Mutational analysis of a minibinder against the radical SAM core domain of RlmN

The surface covered by the binder lay on the radical SAM core domain of RlmN, a probable dual-specificity RNA methyltransferase from Pseudothermotoga lettingae. It comprised largely nonpolar strand residues, an adjoining helix, and loops bearing hydrophobic, polar and charged side chains.

Target sequence: HEGYATACISTQIGCPVKCSFCATGQSGFVRNLDAGEIVSQILAIEKDSKQTVRNIVYMGMGEPLLNYDNVIKSIKILIDKKTKNIGIRRVTLSTVGIPEMILKLSEERLDLNLAISLHASTNEKRDQIIPINRKYSIQEIINAAKNYQERSDRRLTIEYILIKEFNDFDEDARKLAKLLNGLKVFVNLIPVNSTFSNFEKPAKWKINRFKEILINSGIEAEIRYEKGAD

Starting minibinder, 87 residues: DEYKVFKVFNKFMIKFMASKNTKERVKLVKKFFKKLAKVLGIDLSDKKFKKILKSVLKDVEKASDSYDGMLAVKEYVMPLYAELANQ

In silico complex, binder last:
Amino acid sequence: HEGYATACISTQIGCPVKCSFCATGQSGFVRNLDAGEIVSQILAIEKDSKQTVRNIVYMGMGEPLLNYDNVIKSIKILIDKKTKNIGIRRVTLSTVGIPEMILKLSEERLDLNLAISLHASTNEKRDQIIPINRKYSIQEIINAAKNYQERSDRRLTIEYILIKEFNDFDEDARKLAKLLNGLKVFVNLIPVNSTFSNFEKPAKWKINRFKEILINSGIEAEIRYEKGAD
Amino acid sequence: DEYKVFKVFNKFMIKFMASKNTKERVKLVKKFFKKLAKVLGIDLSDKKFKKILKSVLKDVEKASDSYDGMLAVKEYVMPLYAELANQ
């Protein structure tokens, strides 16, 4: 229903996760938000919009799995019938991937939607844009996600930024498809549109071909930002 | 300084997710970038800053809803914000 709001929720002040999209620096980290601070964001959105929040995405500032206890507590408060009664199927947690915390999450039996900011199909390329990959490799992340899916029976979302002449090759798409084989998954392909560094968006035909390779391999995929553009 | 940047960004994010149409979202992004520049001491006439803003607005205008728009903002701004928060 279009009359409902979606809340995008921060979980930390600053973020300890380094990302090469931050071309010159290290991410700053100050502290975790507590569960009350997390929940208060939903209330603020409802007040400003004068609409009921029914969709929640933990994709604001911070890595939610590094503030695990407060994030889980906030989710339990928000889904409780006596508070906001938000359906768990409308809660999405977006993470760069922390395998031990994904495994712990599967034990909560909450069955929320899990989105993984993967952005590359090989460790060599992921190391270059997400240095925390050196601690948590792609295979470890995917294995944990597979375990999560076996218990939750929920479709996983994979987020993949397409960067010209870096991770947009046909072989990258084939490796991604092989990596995701056997998973119930949806891939969000996000053409980079940043002039923040030397990153460039691939040509439209490359983006479409990357999607075609995934589709032909049985992987559902969509190009984000193409819905409103010609 | 990190608290000021966090407050500016989080307030923007709350209003952006509550927005009802593209015109509101474009206005919010412009206001956010002005406030961010003030907190960070960035000159609004800076070529790199203006180029980033133009790119973000283009993607926000194409976004089908506030969620898609926030993905666009996050991809451009979060790395910049994290970098500058460490200064």

Binder helix 1 lay against target Cys8, Ile13, Ile45 and Met61, while helices 3 and 4 between them covered target Met59, the loop from Asn193 to Phe196, and Arg224 and Tyr225. Each mutant was made from, and compared with, the best design up to that point, termed the reference. All structures and effects described here were predicted by modelling, and none was checked by experiment.

The Ala18Gln mutation enlarged a helix 1 residue that rested against target Asp48 and Ser49. Predicted binding was weaker, and alanine was retained. The mutant could not be placed reliably, so crowding by the longer side chain remained only a possible explanation.

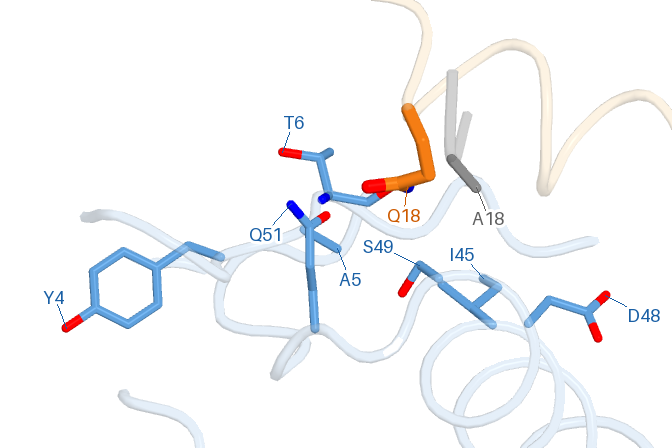
Binder Ala18Gln near target Asp48 and Ser49, with the old side chain in gray, the new one in orange and target residues in blue. Throughout, dashed lines are the polar contacts of just the one model drawn; only those that persist from model to model count as bonds in the text.

Asn10Gln lengthened a helix 1 amide that was hydrogen-bonded to target Ser10. It left predicted binding essentially unchanged and was not adopted. Gln10 only grazed target Gln41, and the salt bridge from binder Asp68 to target Arg224 disappeared. The contacts did not explain why these losses cost so little.

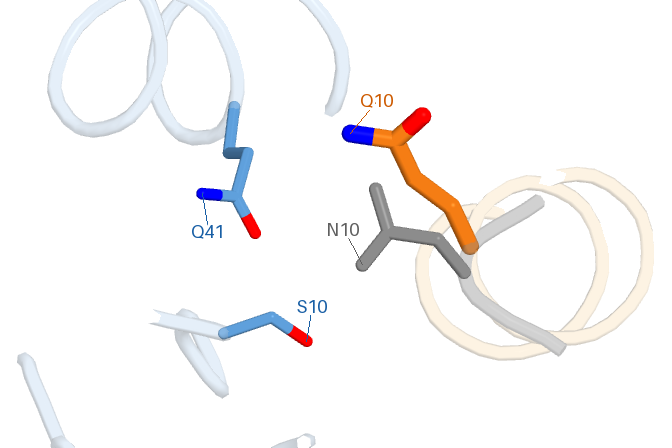
Binder Asn10Gln beside target Ser10 and Gln41.

In helix 4, Tyr76Phe removed the hydroxyl from a residue that lay against target Asn193 and hydrogen-bonded to it. The mutation was predicted neither to stabilize nor to destabilize the complex, and the reference stood. The modelled placement was too uncertain to assign contacts to the new ring.

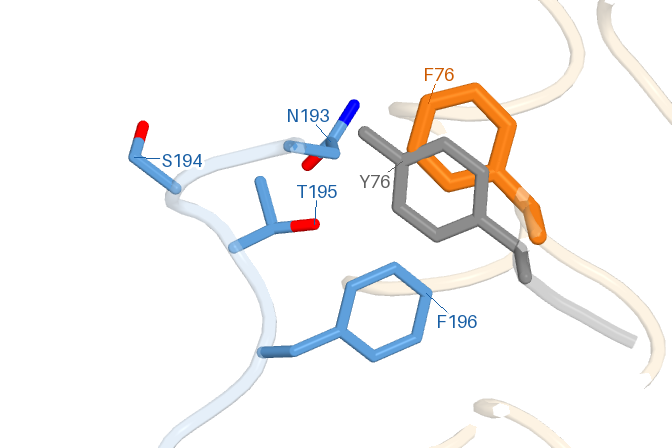
Binder Tyr76Phe at the target loop from Asn193 to Phe196.

Tyr76Phe was then combined with Tyr67His, at a helix 4 position touching target Val57 and Met59. Predicted binding stayed about level, and neither mutation was kept. His67 contacted target Thr6 and Val57, and Phe76 met target Phe196, suggesting an exchange of comparable contacts.

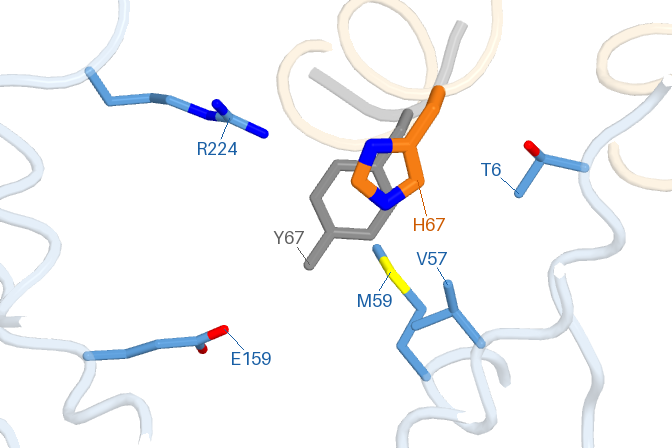
Binder Tyr67His near target Thr6, Val57 and Met59.

Another mutant paired Met13Leu in helix 1 with Pro79Phe in helix 4. Met13 had spanned target Cys8, Ile9, Ser10 and Gly60, and Pro79 had touched target Phe21 and Phe196. The predicted stability of the complex hardly changed, leaving the reference in place. Leu13 reached only target Cys8, while Phe79 kept the partners of the proline. The larger ring may have offset the shorter reach of leucine, although the effects were not separated.

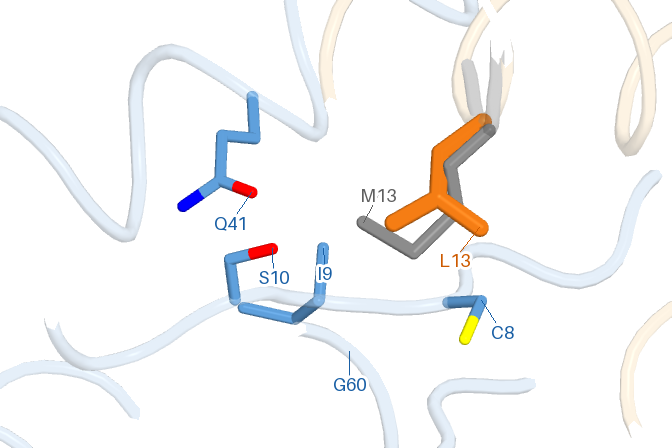
Binder Met13Leu near target Cys8, Ile9, Ser10 and Gly60.

Thr22Ser, at a helix 2 position without persistent target contacts, was introduced with Met78Gly, which removed a helix 4 side chain lying on target Met61. Predicted binding was stronger, and this mutant became the reference. Ser22 likewise had no lasting partner, and Gly78 merely brushed target Ser20, Cys22 and Gln26. Nearby, however, binder Val77 now met target Ala23, and binder Tyr81 met target Gln26. Removing bulk may have let helix 4 settle closer, though neither mutation was tested alone.

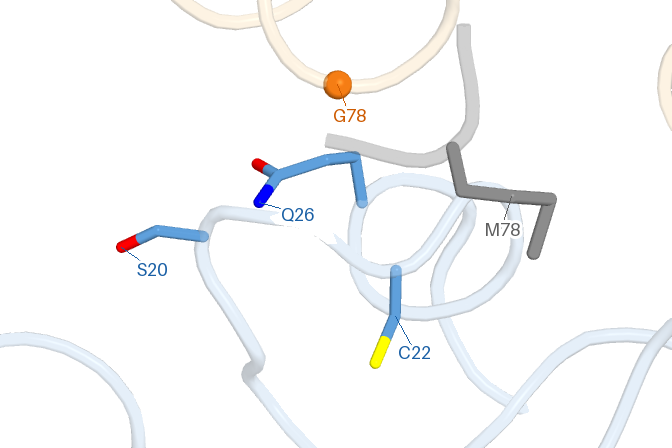
Binder Met78Gly near target Ser20, Cys22 and Gln26, with the old binder superimposed on the new pose.

Tyr81Gln replaced the helix 4 ring that now covered target Gln26 and Ser27. This was predicted to destabilize the complex, so tyrosine stayed. Glutamine retained only the contact with Gln26, and new interactions between binder Leu71 and target Tyr225 did not compensate. A broad aromatic face probably covered this patch better than a flexible amide.

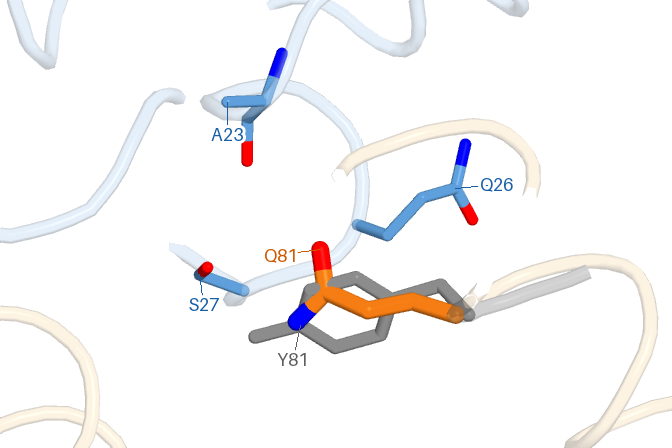
Binder Tyr81Gln beside target Ala23, Gln26 and Ser27.

Two helix 1 mutations followed together: Tyr3Trp, where tyrosine touched target Ile13 and Val30, and Met17Arg, where methionine lay on target Thr6 and Cys8. Predicted binding was far weaker, and both were discarded. No dependable arrangement of the complex emerged. Burial of the arginine charge was a plausible cause, but the bulk of tryptophan could not be excluded.

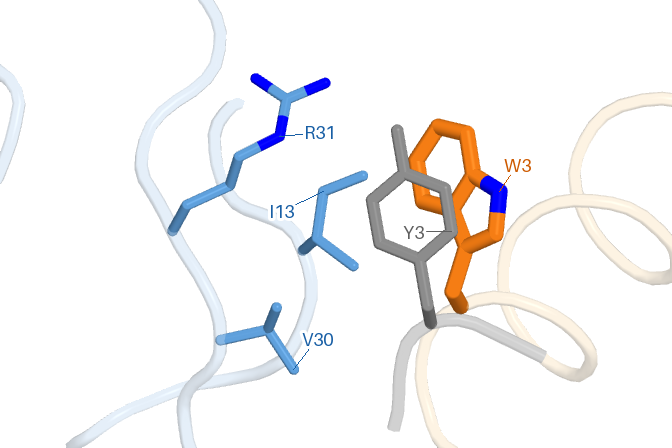
Binder Tyr3Trp near target Ile13, Val30 and Arg31.

Glu75Phe exchanged a helix 4 carboxylate, in marginal contact with target Ile190 and Phe196, for an aromatic ring. The mutation was predicted to stabilize the complex and was carried forward. Phe75 nestled among target Phe21, His119, Ile161 and Ile190. It probably filled a mostly hydrophobic recess ill suited to a charge, outweighing the loss of packing against target Arg224 and Phe196 elsewhere.

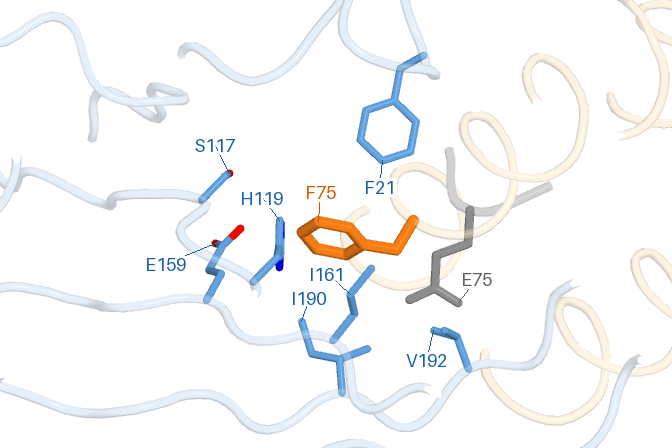
Binder Glu75Phe with target Phe21, His119, Ile161 and Ile190.

Met17Gln placed an amide where methionine touched the target strand at Thr6 and Cys8. The result was much weaker predicted binding, and methionine was retained. The binder shifted, with Gln17 contacting target Ala7, Cys8 and Ile45 and hydrogen-bonding to the Cys8 backbone. That bond presumably failed to repay the cost of stripping water from the amide, an interpretation consistent with the earlier mutant containing Arg17.

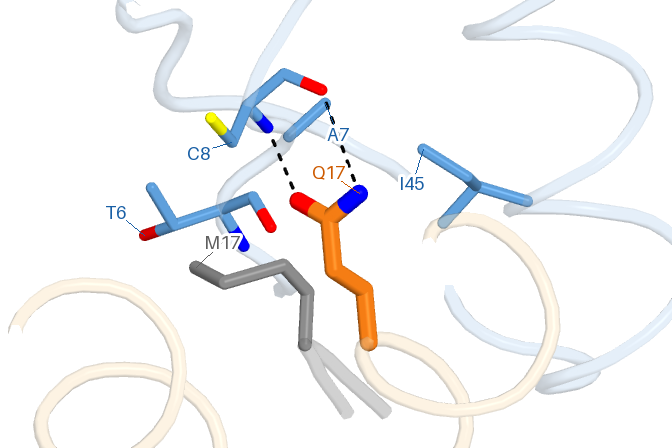
Binder Met17Gln near target Thr6, Ala7, Cys8 and Ile45.

One mutant combined Glu2Ala and Asn10Gln in helix 1 with Tyr67Arg and Leu71His in helix 4. Glu2 had contacted target Gly28 and Val30, and Asn10 by now only skimmed target Ser10 and Gln41. Tyr67 and Leu71 both lay on target Met59, with the tyrosine also reaching target Val57. Together the mutations gave stronger predicted binding, and all four entered the reference.

Gln10 hydrogen-bonded to target Ser10 and Gln41, while His71 touched target Met59 and Glu159 and hydrogen-bonded to target Arg224. Ala2 made only glancing contacts, and Arg67 stayed on target Val57 despite the nearby positive charge of target Arg224. The added polar interactions may have supplied the gain, but no single mutation could be credited, and Asn10Gln alone had been neutral in the starting design.

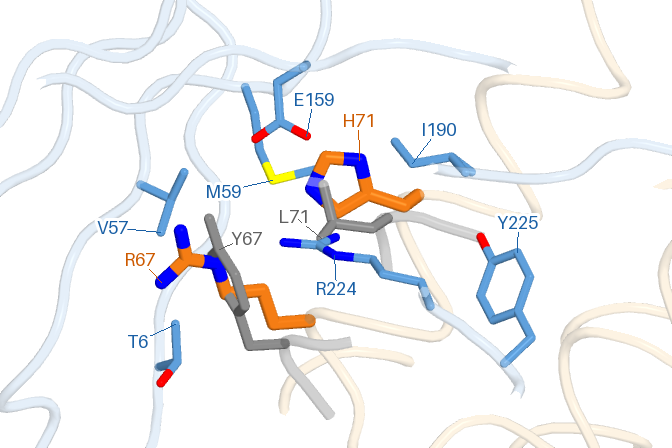
Binder Leu71His and Tyr67Arg with target Val57, Met59, Glu159 and Arg224.

Phe9His altered a helix 1 ring seated on target Gly60 and Met61. It was predicted to destabilize the complex severely and was rejected. His9 kept only the Met61 contact, binder Met13 left target Cys8, and a salt bridge from binder Asp59 to target Lys201 was lost. The smaller, more polar ring probably matched this nonpolar site poorly.

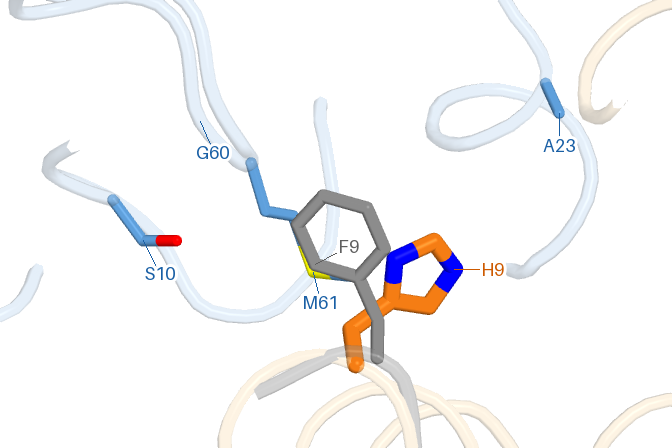
Binder Phe9His beside target Gly60 and Met61.

Lys58Asp reversed the charge of a helix 3 residue that had no sustained contact with the target. Predicted binding became stronger, making this mutant the reference. Asp58 had no steady partner either, so the contacts did not explain the result. An electrostatic effect within the lysine-rich helix was conceivable.

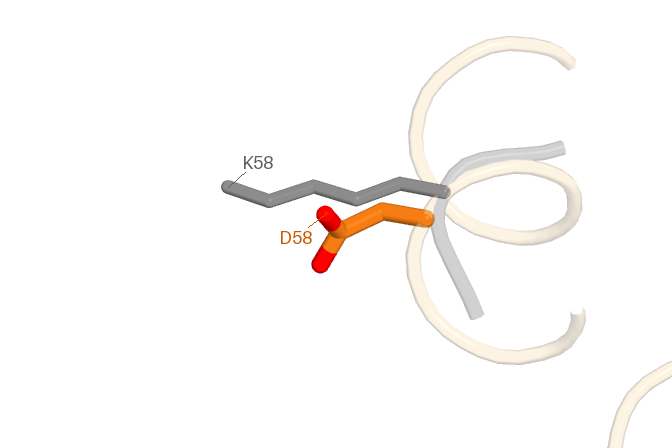
Binder Lys58Asp, with no target residue close enough to be drawn.

Asp68Glu and Tyr76Leu were made together in helix 4. Asp68 had lain against target Arg224 and Tyr225, forming a salt bridge with the arginine, and Tyr76 had hydrogen-bonded to the side chain and backbone of target Asn193. The pair weakened predicted binding and was dropped. Glu68 gained hydrogen bonds with target Tyr225 but lacked the salt bridge, while Leu76 found no consistent partner. Either loss could have been responsible; the earlier tolerance of Phe76 suggested that the ring might matter more there than the hydroxyl.

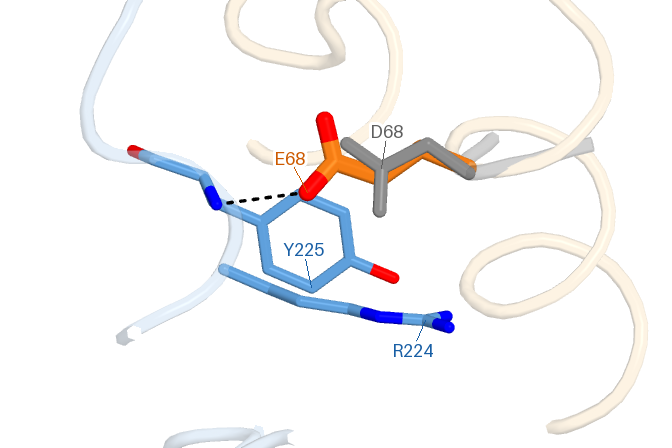
Binder Asp68Glu beside target Arg224 and Tyr225.

Tyr3Leu, at the helix 1 contact with target Ile13, was paired with Lys62Asp, at a helix 3 contact with target Tyr225. No appreciable difference in predicted binding resulted, and the reference was kept. Leu3 still touched target Ile13, whereas Asp62 turned to target Lys227 and hydrogen-bonded to the backbone of target Gly228. These gains may have been cancelled by the loss of bonds from binder Ser22 and Arg25 to target Asp230.

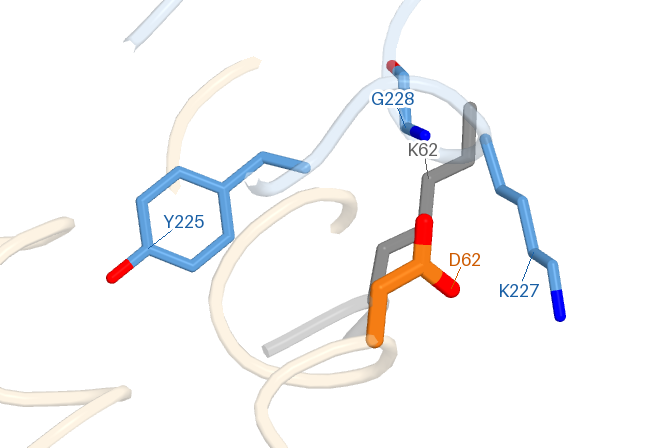
Binder Lys62Asp near target Tyr225, Lys227 and Gly228.

Gln10Lys and Lys62Glu jointly replaced the amide bonded to target Ser10 and Gln41 and the lysine resting on target Tyr225. The complex was predicted to be less stable, and neither mutation was adopted. Lys10 held no lasting contact, Glu62 scarcely reached target Tyr225 and Glu226, and the bonds to target Asp230 were again lost. Because an acid at binder position 62 had been tolerated in the preceding mutant, the likelier cause was loss of the amide, which, unlike the lysine side chain, can both donate and accept hydrogen bonds.

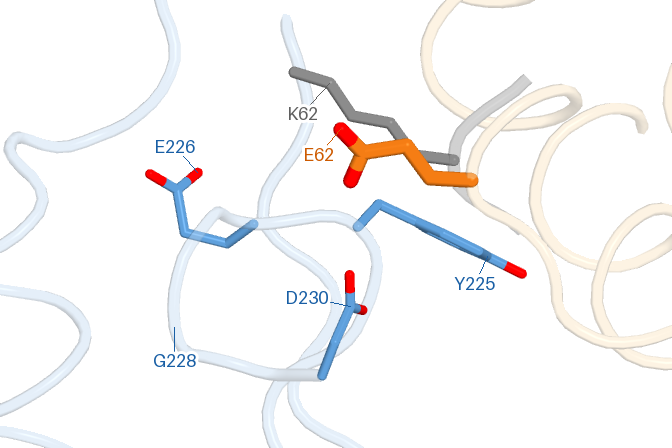
Binder Lys62Glu near target Tyr225, Glu226 and Asp230.

The best design was therefore the reference established by Lys58Asp, which also carried Glu2Ala, Asn10Gln, Thr22Ser, Tyr67Arg, Leu71His, Glu75Phe and Met78Gly. Its predicted binding was far stronger than that of the starting design, and its interface was modelled with confidence.

Final sequence: DAYKVFKVFQKFMIKFMASKNSKERVKLVKKFFKKLAKVLGIDLSDKKFKKILKSVLDDVEKASDSRDGMHAVKFYVGPLYAELANQ

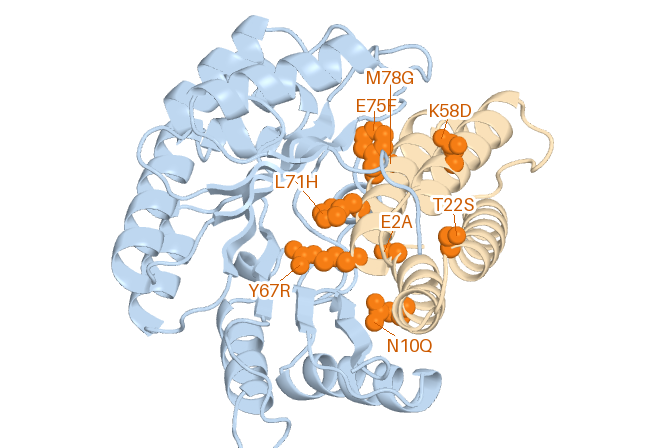
The whole final complex, with the target in pale blue, the binder in pale orange and side chains differing from the start as orange spheres.

Overall, the predictions favored nonpolar side chains at the heart of the interface: binder Phe9 on target Gly60 and Met61, Met17 on target Thr6 and Cys8, and Phe75 against target Phe21 and Ile161. They also favored the ring of binder Tyr81 over target Gln26 and Ser27, and a small residue at binder position 18. Single mutations supported each of these preferences. Binder Phe6, Ile14 and Met70 extended the hydrophobic face but were never varied.

Around this core, and on the less direct evidence of combined mutations, the predictions favored matched polar partners: binder Gln10 with target Ser10 and Gln41, His71 beside target Met59 and Glu159, and Asp68 with target Arg224. The favored designs also kept an aromatic residue at binder position 76 and carried glycine at 78. Binder positions 3, 13, 62, 67 and 79 accepted some substitution, and aspartate was preferred to lysine at 58, outside the contact surface. The changes to avoid, according to the predictions, were above all polar replacements at binder positions 9 and 17, followed by glutamine at 18 or 81 and combinations that broke the polar pairings of Gln10, or of Asp68 and Tyr76.